The nanobody covered a patch of bacterial ribosome-binding factor A where a helix, a loop and a strand lay side by side. The surface offered nonpolar side chains to rest against and exposed backbone to take hydrogen bonds, with charged residues nearby.

The target sequence was: MSGHRAERVSDALRAVIAELLAREIKDPRVGMVTLTAVEMTPDLKHARVFFSCLGDDAAHERTLAGLRSARGFIKAQATRQLGLRFAPDITFVFDPSLERAERLAVLLREDDQAHQVNDARVGEPPTDVDAPLAIKPRD

The starting nanobody was: QVQLQESGGGLVQAGGSLRLSCAASGNTSSIGNMGWYRQAPGKEREFVAGIRGGWTNYADSVKGRFTISRDNAKNTVYLQMNSLKPEDTAVYYCAAVGIFSAGGYWGQGTQVTVSS

Modelled complex:
């Protein structure tokens, strides 16, 4: 039963923090960020908030610093909006998955182009090797 | 899925100006942050400017010269680039990240070349 409640609260906390990042947290150090996961303990006292962001290591460090600076605000808003009896202790954890997905997509496009050139006989050839791939894989 | 399309790149003399546009289409309601990155030959892609909930930030190298803005009704972000320098020569990429669960999205890029 506690695991079910912790899952529901984790989902709700993720939504609250995502909204705060989009609308309320104005620290210029917080860059191009997205949340990838929230994991709460069954007693609802601790949360790990996984985030990913675009940019280099310096951008990641700046974003982490900005999120940590906003931690008290985030805890207060989450406690109030979710009706929690106690503010959870929040730890921000960097998740490199956005960078890894981007690197893989680039490698796959390069491989597809090489494969396309070398295998022109294969049935119906892909027509979009050079088409814009504006959509990157999520996570 | 979200598609990003850049436009407005080109060749310009040092001291000149260009305005880049990036139109987003598809499932745009999931987009939280938008911005611009650039990649010069032989260099890694670097952050230029970002806009989040109406708040802007800039790389130090472009502060005071570049201005990012967003038209939410058109799902379009703009980069006004003034006082251009040869060092600004790069392919400029529009980028977007989702508010939640969506990954990052990139456009195909638009070339900006600043001649001395």
């Amino acid at each position: 039963m506690s695991g079910h409640r912790a899952e529901r609260v984790s989902d709700a906390l993720r939504a609250v923090i995502a909204e705060l990042l989009a609308r309320e947290i104005k620290d210029p150090r917080v860059g191009m960020v997205t949340l990838t996961a929230v994991e709460m303990t069954p007693d609802l006292k601790h949360a790990r908030v996984f985030f990913s962001c675009l940019g280099d290591d310096a951008a990641h460090e700046r974003t982490l610093a900005g999120l940590r600076s906003a931690r008290g605000f985030i805890k207060a808003q989450a406690t109030r909006q979710l009706g929690l009896r106690f503010a959870p202790d929040i730890t921000f954890v960097f998740d490199p998955s956005l960078e890894r997905a981007e690197r893989l997509a680039v490698l796959l496009r390069e491989d597809d182009q090489a494969h396309q050139v070398n295998d022109a006989r294969v049935g119906e050839p892909p027509t979009d090797v050079d088409a814009p791939l504006a959509i990157k894989p999520r996570d | 899925q979200v598609q990003l399309q850049e436009s407005g790149g080109g060749l310009v003399q040092a001291g000149g100006s260009l305005r880049l546009s990036c139109a987003a289409s598809g499932n745009t309601s999931s987009i939280g942050n938008m911005g611009w990155y650039r990649q010069a030959p032989g260099k890694e892609r670097e952050f230029v400017a970002g806009i989040r909930g109406g708040w802007t930030n800039y790389a130090d190298s472009v502060k005071g010269r570049f201005t990012i803005s967003r038209d939410n009704a058109k799902n379009t972000v703009y980069l006004q680039m003034n006082s251009l320098k040869p060092e600004d020569t790069a392919v400029y990429y529009c980028a977007a990240v989702g508010i939640f669960s969506a990954g990052g999205y990139w456009g195909q890029g638009t070339q900006v070349t600043v001649s001395s």

All structures and shifts in binding described here came from computation, not experiment. Residues are numbered sequentially, without an antibody numbering scheme.

At the start, the binder's CDR1 and CDR2 loops met the target between L21 and V33, while CDR3 reached from target R14 and A18 across to M32 and L54. Each round made one or more changes to the current lead, the best binder up to that point.

The first round changed G to S at position 53, W to G at position 55 and I to V at position 99. In CDR2, G53 had grazed target A22 and W55 had rested on target K26, while I99 in CDR3 had met target A18. Predicted affinity was about the same, and the starting design stayed. In a shifted pose, S53 hydrogen-bonded to the A22 backbone, G55 made only faint contact, and V99 still met A18. Gains and losses may have cancelled.

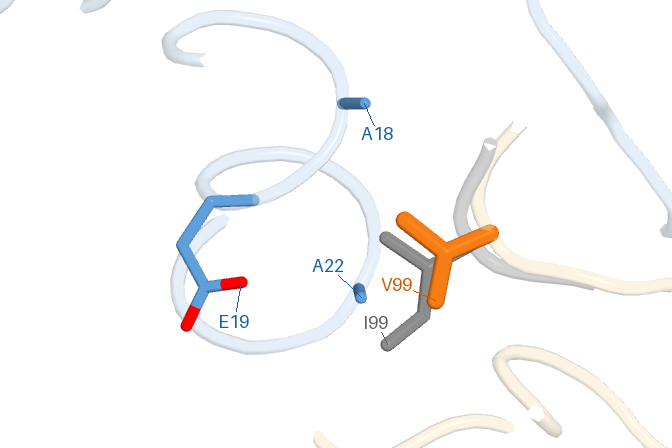
I to V at position 99, with the old side chain gray, the new one orange and target A18, E19 and A22 blue. Here and below, any dashes link polar atoms that lie close in one sampled model; the description keeps to bonds found in a majority of the models.

The next round changed R to I at position 52 in CDR2. The arginine had hydrogen-bonded to the backbone of target L21, I25, D27 and V30, and had lain against V30. Predicted affinity decreased, so the change was dropped. The variant could not be placed reliably, but an isoleucine side chain cannot donate hydrogen bonds, which probably left that backbone without a partner.

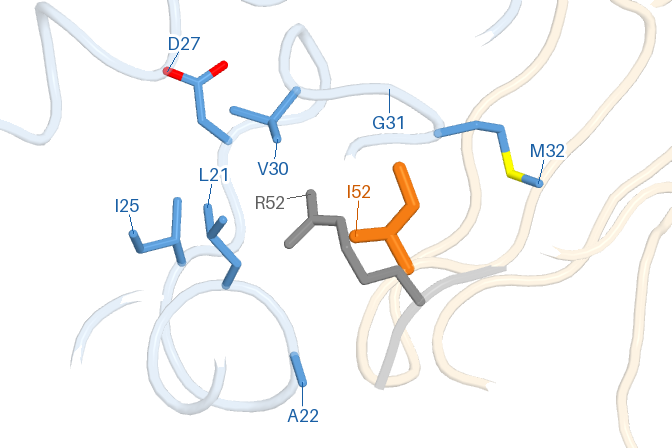
R to I at position 52, overlaid on the lead's pose near target L21, I25, D27 and V30.

Round three combined G to V at position 35, R to M at position 52 and G to F at position 53. The glycines had brushed target M32 and A22 respectively, and R52 had held the target backbone. The set was expected to reduce affinity greatly and was discarded. No dependable pose emerged. Losing the arginine was a plausible cause, though crowding at either glycine site could have added to it.

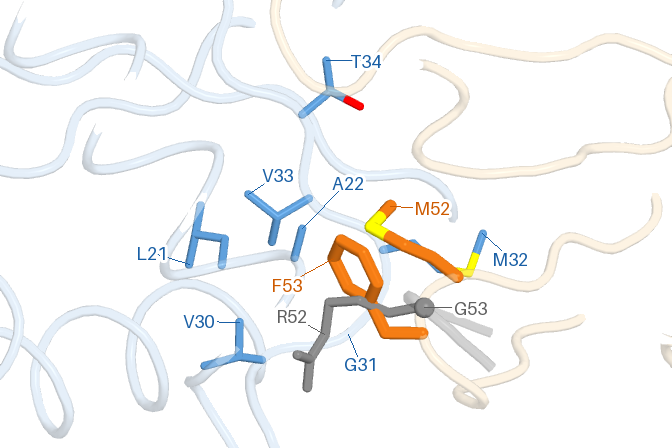
R to M at position 52 and G to F at position 53, near target L21, A22 and V30.

Then came A to P at position 96, at the base of CDR3, where alanine had only skimmed target M32. Predicted affinity decreased sharply, and the current lead stood. There was no reliable pose to explain the loss. Proline restricts the backbone and lacks an amide hydrogen, so it may have distorted the strand leading into the loop.

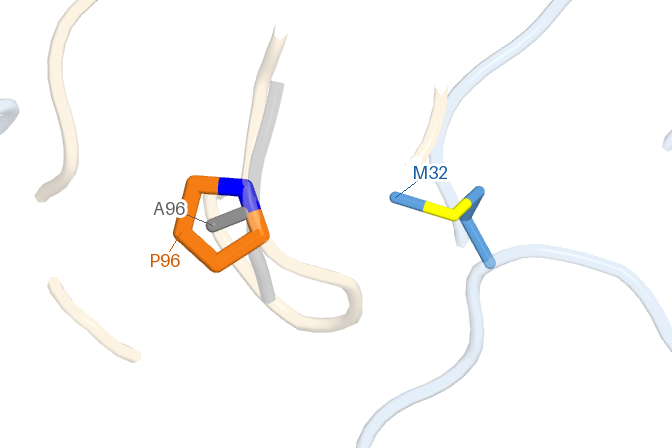
A to P at position 96, overlaid on the lead's pose beside target M32.

The fifth round changed G to S at position 35, G to P at position 103 and Y to L at position 105. G35 had lightly touched target M32 and G103 target L98, while Y105 had no consistent partner. A large decrease in predicted affinity ruled the set out. The binding geometry was uncertain, and such sparse original contacts suggested a problem with the binder's own shape, though no single change could be blamed.

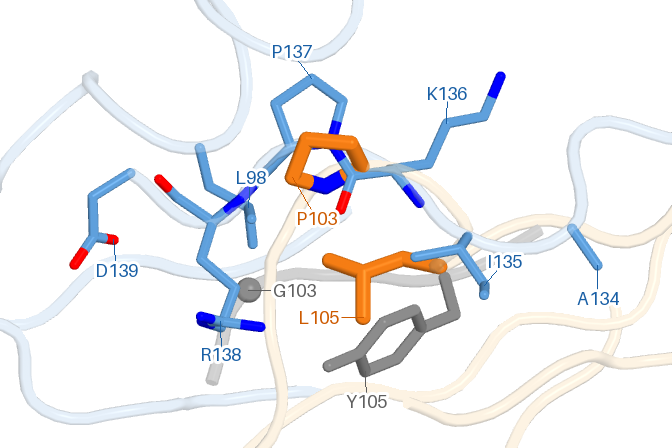
G to P at position 103 and Y to L at position 105, overlaid on the lead's pose near target L98 and A134 to D139.

Round six tried V to T at position 97, a CDR3 residue lying against target M32 and L54. Predicted affinity hardly moved, and valine was retained. Threonine met the same residues in a shifted pose. It has nearly the shape of valine, which probably let it fill the same space despite its hydroxyl group.

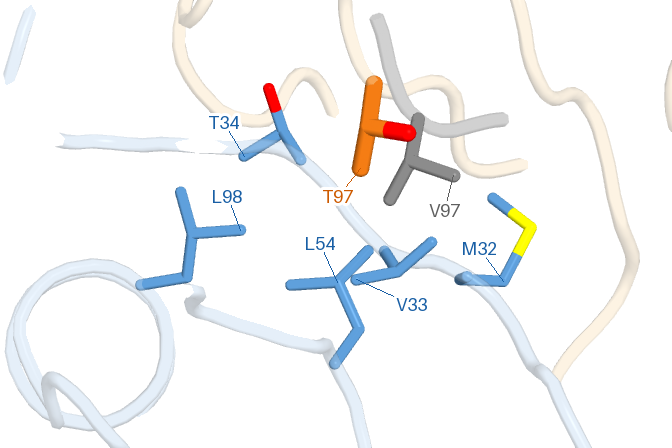
V to T at position 97, among target M32, T34, L54 and L98.

Farther along CDR3, F to W at position 100 replaced a ring that had rested on R14 and A18 of the target helix. Affinity was expected to stay similar, so the current lead remained. The pose moved, tryptophan settled against target A15 and A18, and binder I99 lost A18 while binder R52 lost its bond to target D27. The larger ring seemed to rearrange contacts without net benefit.

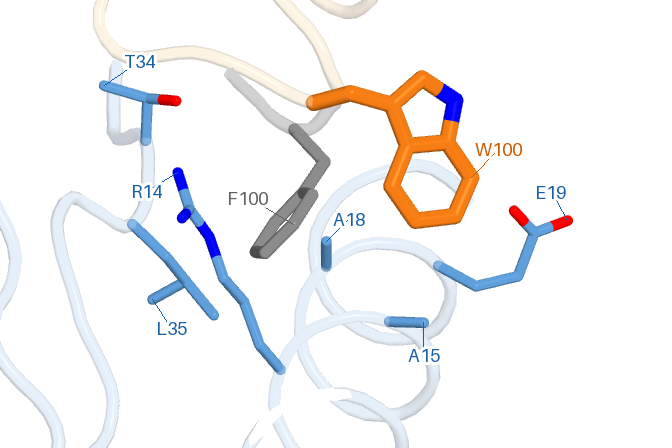
F to W at position 100, beside target R14, A15 and A18.

Round eight changed I to L at position 99, F to L at position 100 and G to N at position 103. I99 had contacted target A18, F100 had covered target R14 and A18, and G103 had grazed target L98. Predicted affinity increased greatly, and this design became the current lead.

In the new pose, L99 lay against target L21 and A22, and its backbone hydrogen-bonded to target T34 and to the backbone of target L35. L100 kept R14 and A18 and added a bond from its own backbone to R14, whereas N103 remained peripheral. Binder R52 gave up its bonds to target I25 and D27 and its packing against V30, but bonded to the G31 backbone. Leucine branches farther from the main chain than isoleucine, which may have let CDR3 approach the target strand, but the credit belonged to the changes as a group.

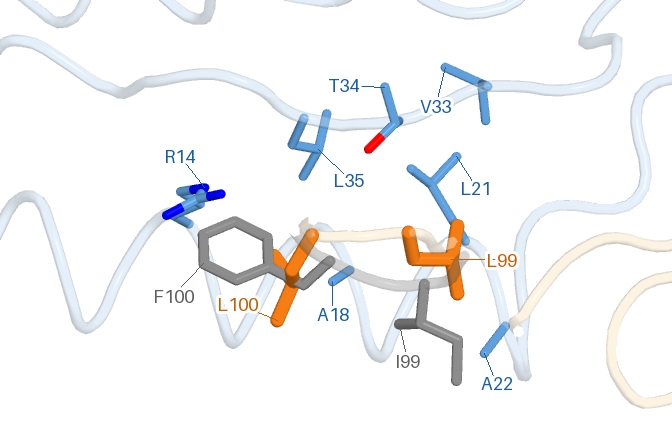
I to L at position 99 and F to L at position 100, with target R14, A18, L21, A22, T34 and L35.

On that design, round nine made V to L at position 97, where valine now touched target M32, T34, L54 and L98. The change was expected to enhance affinity and was carried forward. Leucine kept those neighbors and also reached target V33. As the pose adjusted, binder W55 came against target V30 and hydrogen-bonded to the backbone of D27 and V30. The longer side chain probably filled this largely nonpolar site better than valine or threonine had.

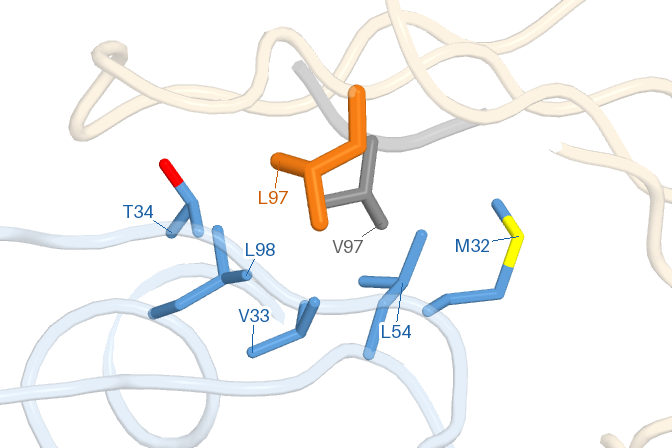
V to L at position 97, among target M32, V33, T34, L54 and L98.

The tenth round changed R to K at position 52. In the current lead, arginine bonded to the backbone of target L21 and G31 and leaned on A22. Predicted affinity decreased steeply, so arginine stayed. Lysine kept only the L21 bond, and in the altered pose binder W55 lost its bond to target D27 and binder L99 its bond to target T34. Positive charge alone appeared insufficient, perhaps because arginine's broad, flat tip can bridge backbone oxygens that lysine's amine cannot span.

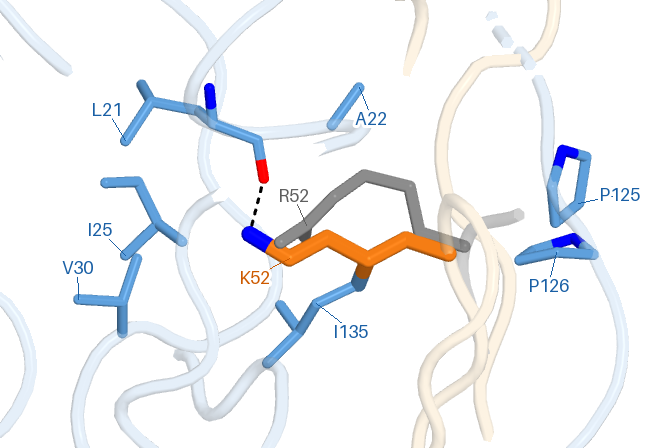
R to K at position 52, with the old binder overlaid on the new pose near target L21, A22, I25 and V30.

Round eleven brought together N to Q at position 33, L to V at position 97 and L to I at position 99. N33 in CDR1 had touched target M32 and bonded to the V33 backbone. L97 had filled the site around target M32 and L54, and L99 had linked the target's helix and strand. The combination was expected to reduce affinity substantially and was not kept.

Q33 preserved the backbone bond, but V97 retained only M32 and L54, and I99 lost the bond to target T34. The pose shifted, and binder W55 let go of target D27 and V30. This fitted the idea that the leucines helped seat the binder, although glutamine's share was unknown.

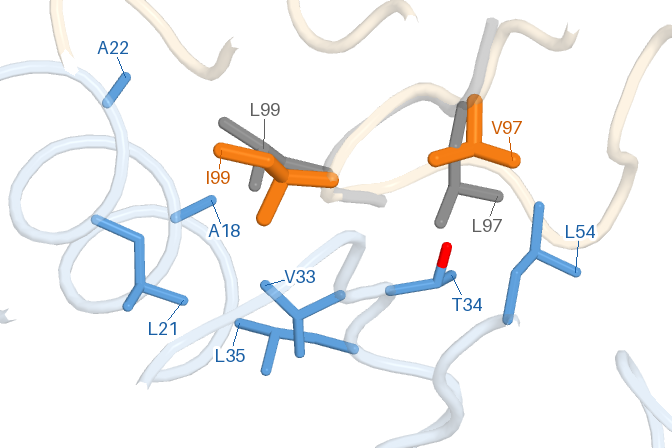
L to I at position 99 and L to V at position 97, with target A18, L21, V33, T34, L35 and L54.

Next was G to S at position 104, a CDR3 site in glancing contact with target L98. Predicted affinity was essentially unchanged, and glycine was kept. The pose shifted and serine touched target L54, suggesting that a small side chain fitted here but added little.

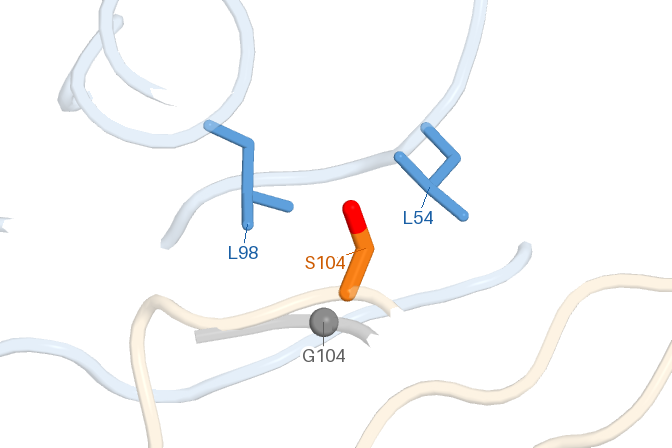
G to S at position 104, near target L54 and L98.

Round thirteen changed N to F at position 33, R to V at position 52 and S to L at position 101. N33 had bonded to the target backbone at V33 and R52 at L21 and G31, while the backbone of S101 had bonded to target T34. The result was a large decrease in predicted affinity, and the set was rejected. No trustworthy pose was found. Nonpolar side chains at 33 and 52 could not have supplied the same hydrogen bonds, a likely cause, though the individual effects were not separable.

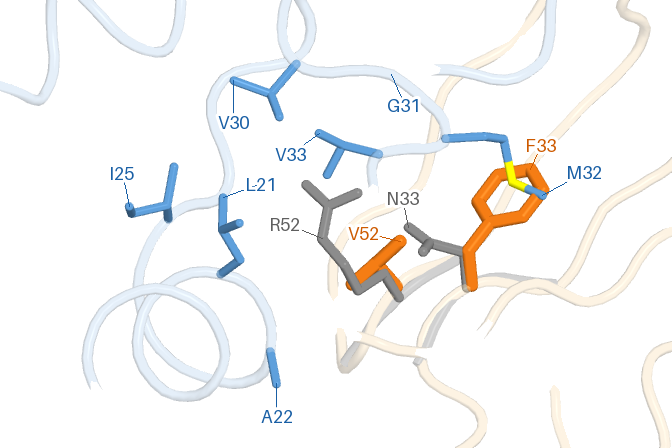
R to V at position 52 and N to F at position 33, overlaid on the lead's pose near target L21, G31, M32 and V33.

W to F at position 55 followed. Tryptophan had covered K26, V30 and G31 in the target loop and bonded to the backbone of D27 and V30. Predicted affinity held about level, leaving the current lead in place. Phenylalanine, whose ring cannot donate such bonds, moved onto target R23 through K26, and binder R52 and N57 changed backbone partners as the pose shifted. That rearrangement may have compensated.

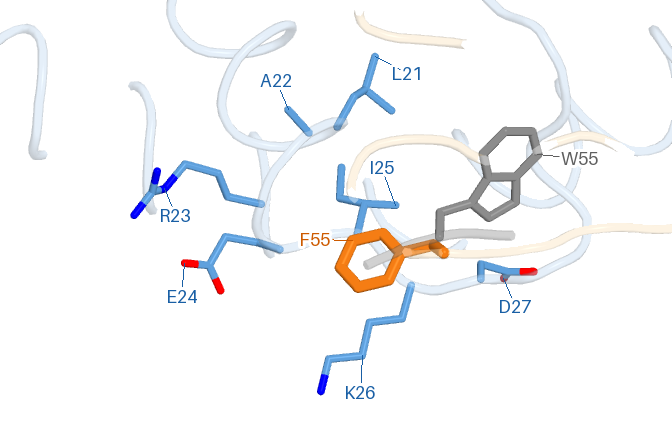
W to F at position 55, alongside target R23, E24, I25 and K26.

Round fifteen changed G to Y at position 98, where the binder's backbone had hydrogen-bonded to target T34. This was expected to reduce affinity, and glycine remained. The T34 bond survived, but the ring found no partner, and the shifted pose cost binder W55 its hold on target D27 and V30. Glycine's small size or flexibility may have helped CDR3 sit properly.

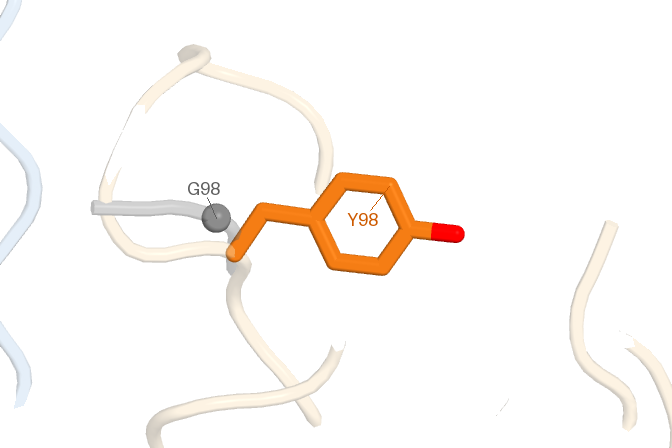
G to Y at position 98, with no target residue close enough to be drawn.

Another round made G to W at position 104, replacing the glycine that skimmed target L98. Predicted affinity decreased greatly, and the change was set aside. Tryptophan touched target M32, L54 and L98, yet the binder moved and its W55 again lost target D27 and V30. Since serine had been tolerated, bulk was the likely problem, with local contacts gained at the expense of the wider fit.

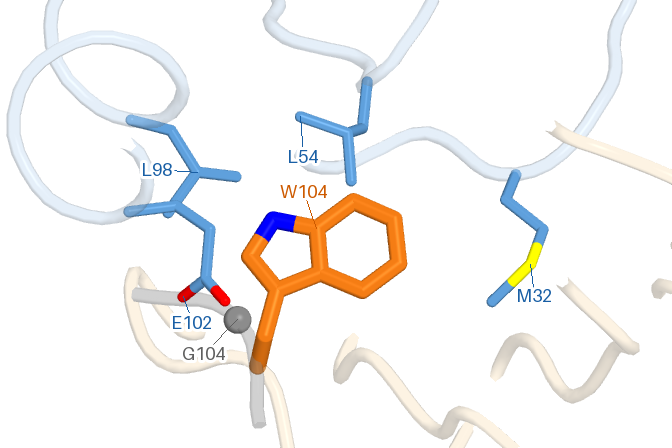
G to W at position 104, among target M32, L54, L98 and E102.

Round seventeen combined G to S at position 35, W to K at position 55 and S to Y at position 101. G35 had brushed target M32, W55 had lain along the target loop, and the S101 backbone had bonded to target T34. Together they were expected to reduce affinity severely, so the current lead stood. No pose was reliable enough to show why. Every set that replaced G35 fared badly, hinting at limited room there, but that position was never changed alone.

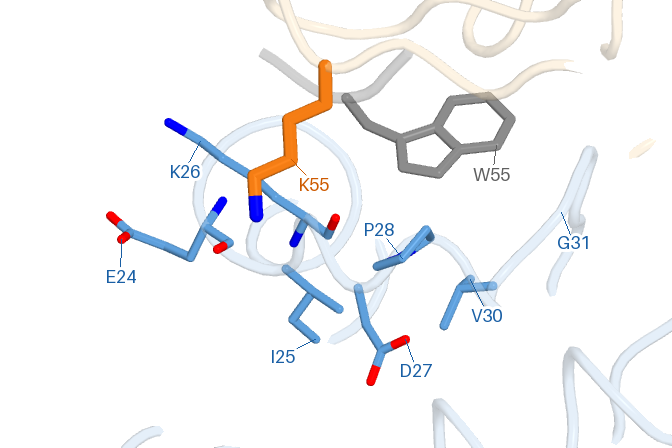
W to K at position 55, overlaid on the lead's pose near target K26, D27, V30 and G31.

The best design overall came from round nine. It carried V to L at position 97, I to L at position 99, F to L at position 100 and G to N at position 103, and its predicted affinity was far higher than at the start, with a confidently modelled interface.

Its sequence was: QVQLQESGGGLVQAGGSLRLSCAASGNTSSIGNMGWYRQAPGKEREFVAGIRGGWTNYADSVKGRFTISRDNAKNTVYLQMNSLKPEDTAVYYCAALGLLSANGYWGQGTQVTVSS

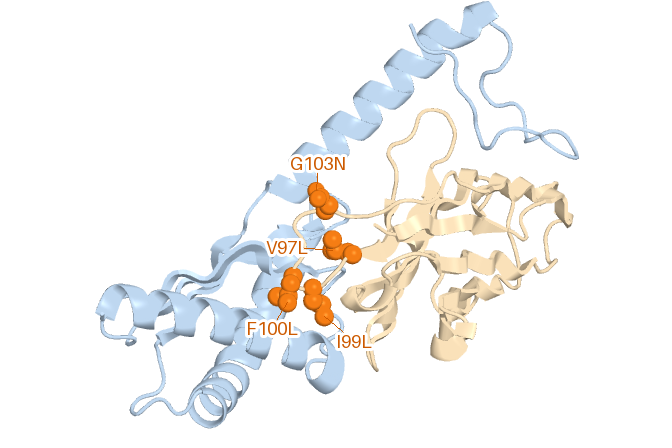
The whole final complex, with the target pale blue, the binder pale orange and side chains that differ from the start as orange spheres.

For this target, the predictions favored a CDR3 that combined nonpolar packing with backbone hydrogen bonds. Leucine suited binder position 97, against target M32, V33, L54 and L98. Leucines at 99 and 100, introduced together with N103, covered the target helix, while the binder backbone from 98 to 101 bonded to target R14, T34 and L35. Arginine was preferred at 52 for engaging exposed target backbone, and either tryptophan or phenylalanine served at 55. Binder N33 and N57 supplied further bonds to that backbone, and the unvaried framework residues Y37, R45 and W106 held target M32, L54 and E102, with R45 forming a salt bridge to E102. The predictions argued against replacing R52, even with lysine, against proline at 96 and large rings at 98 or 104, and, more tentatively, against enlarging G35.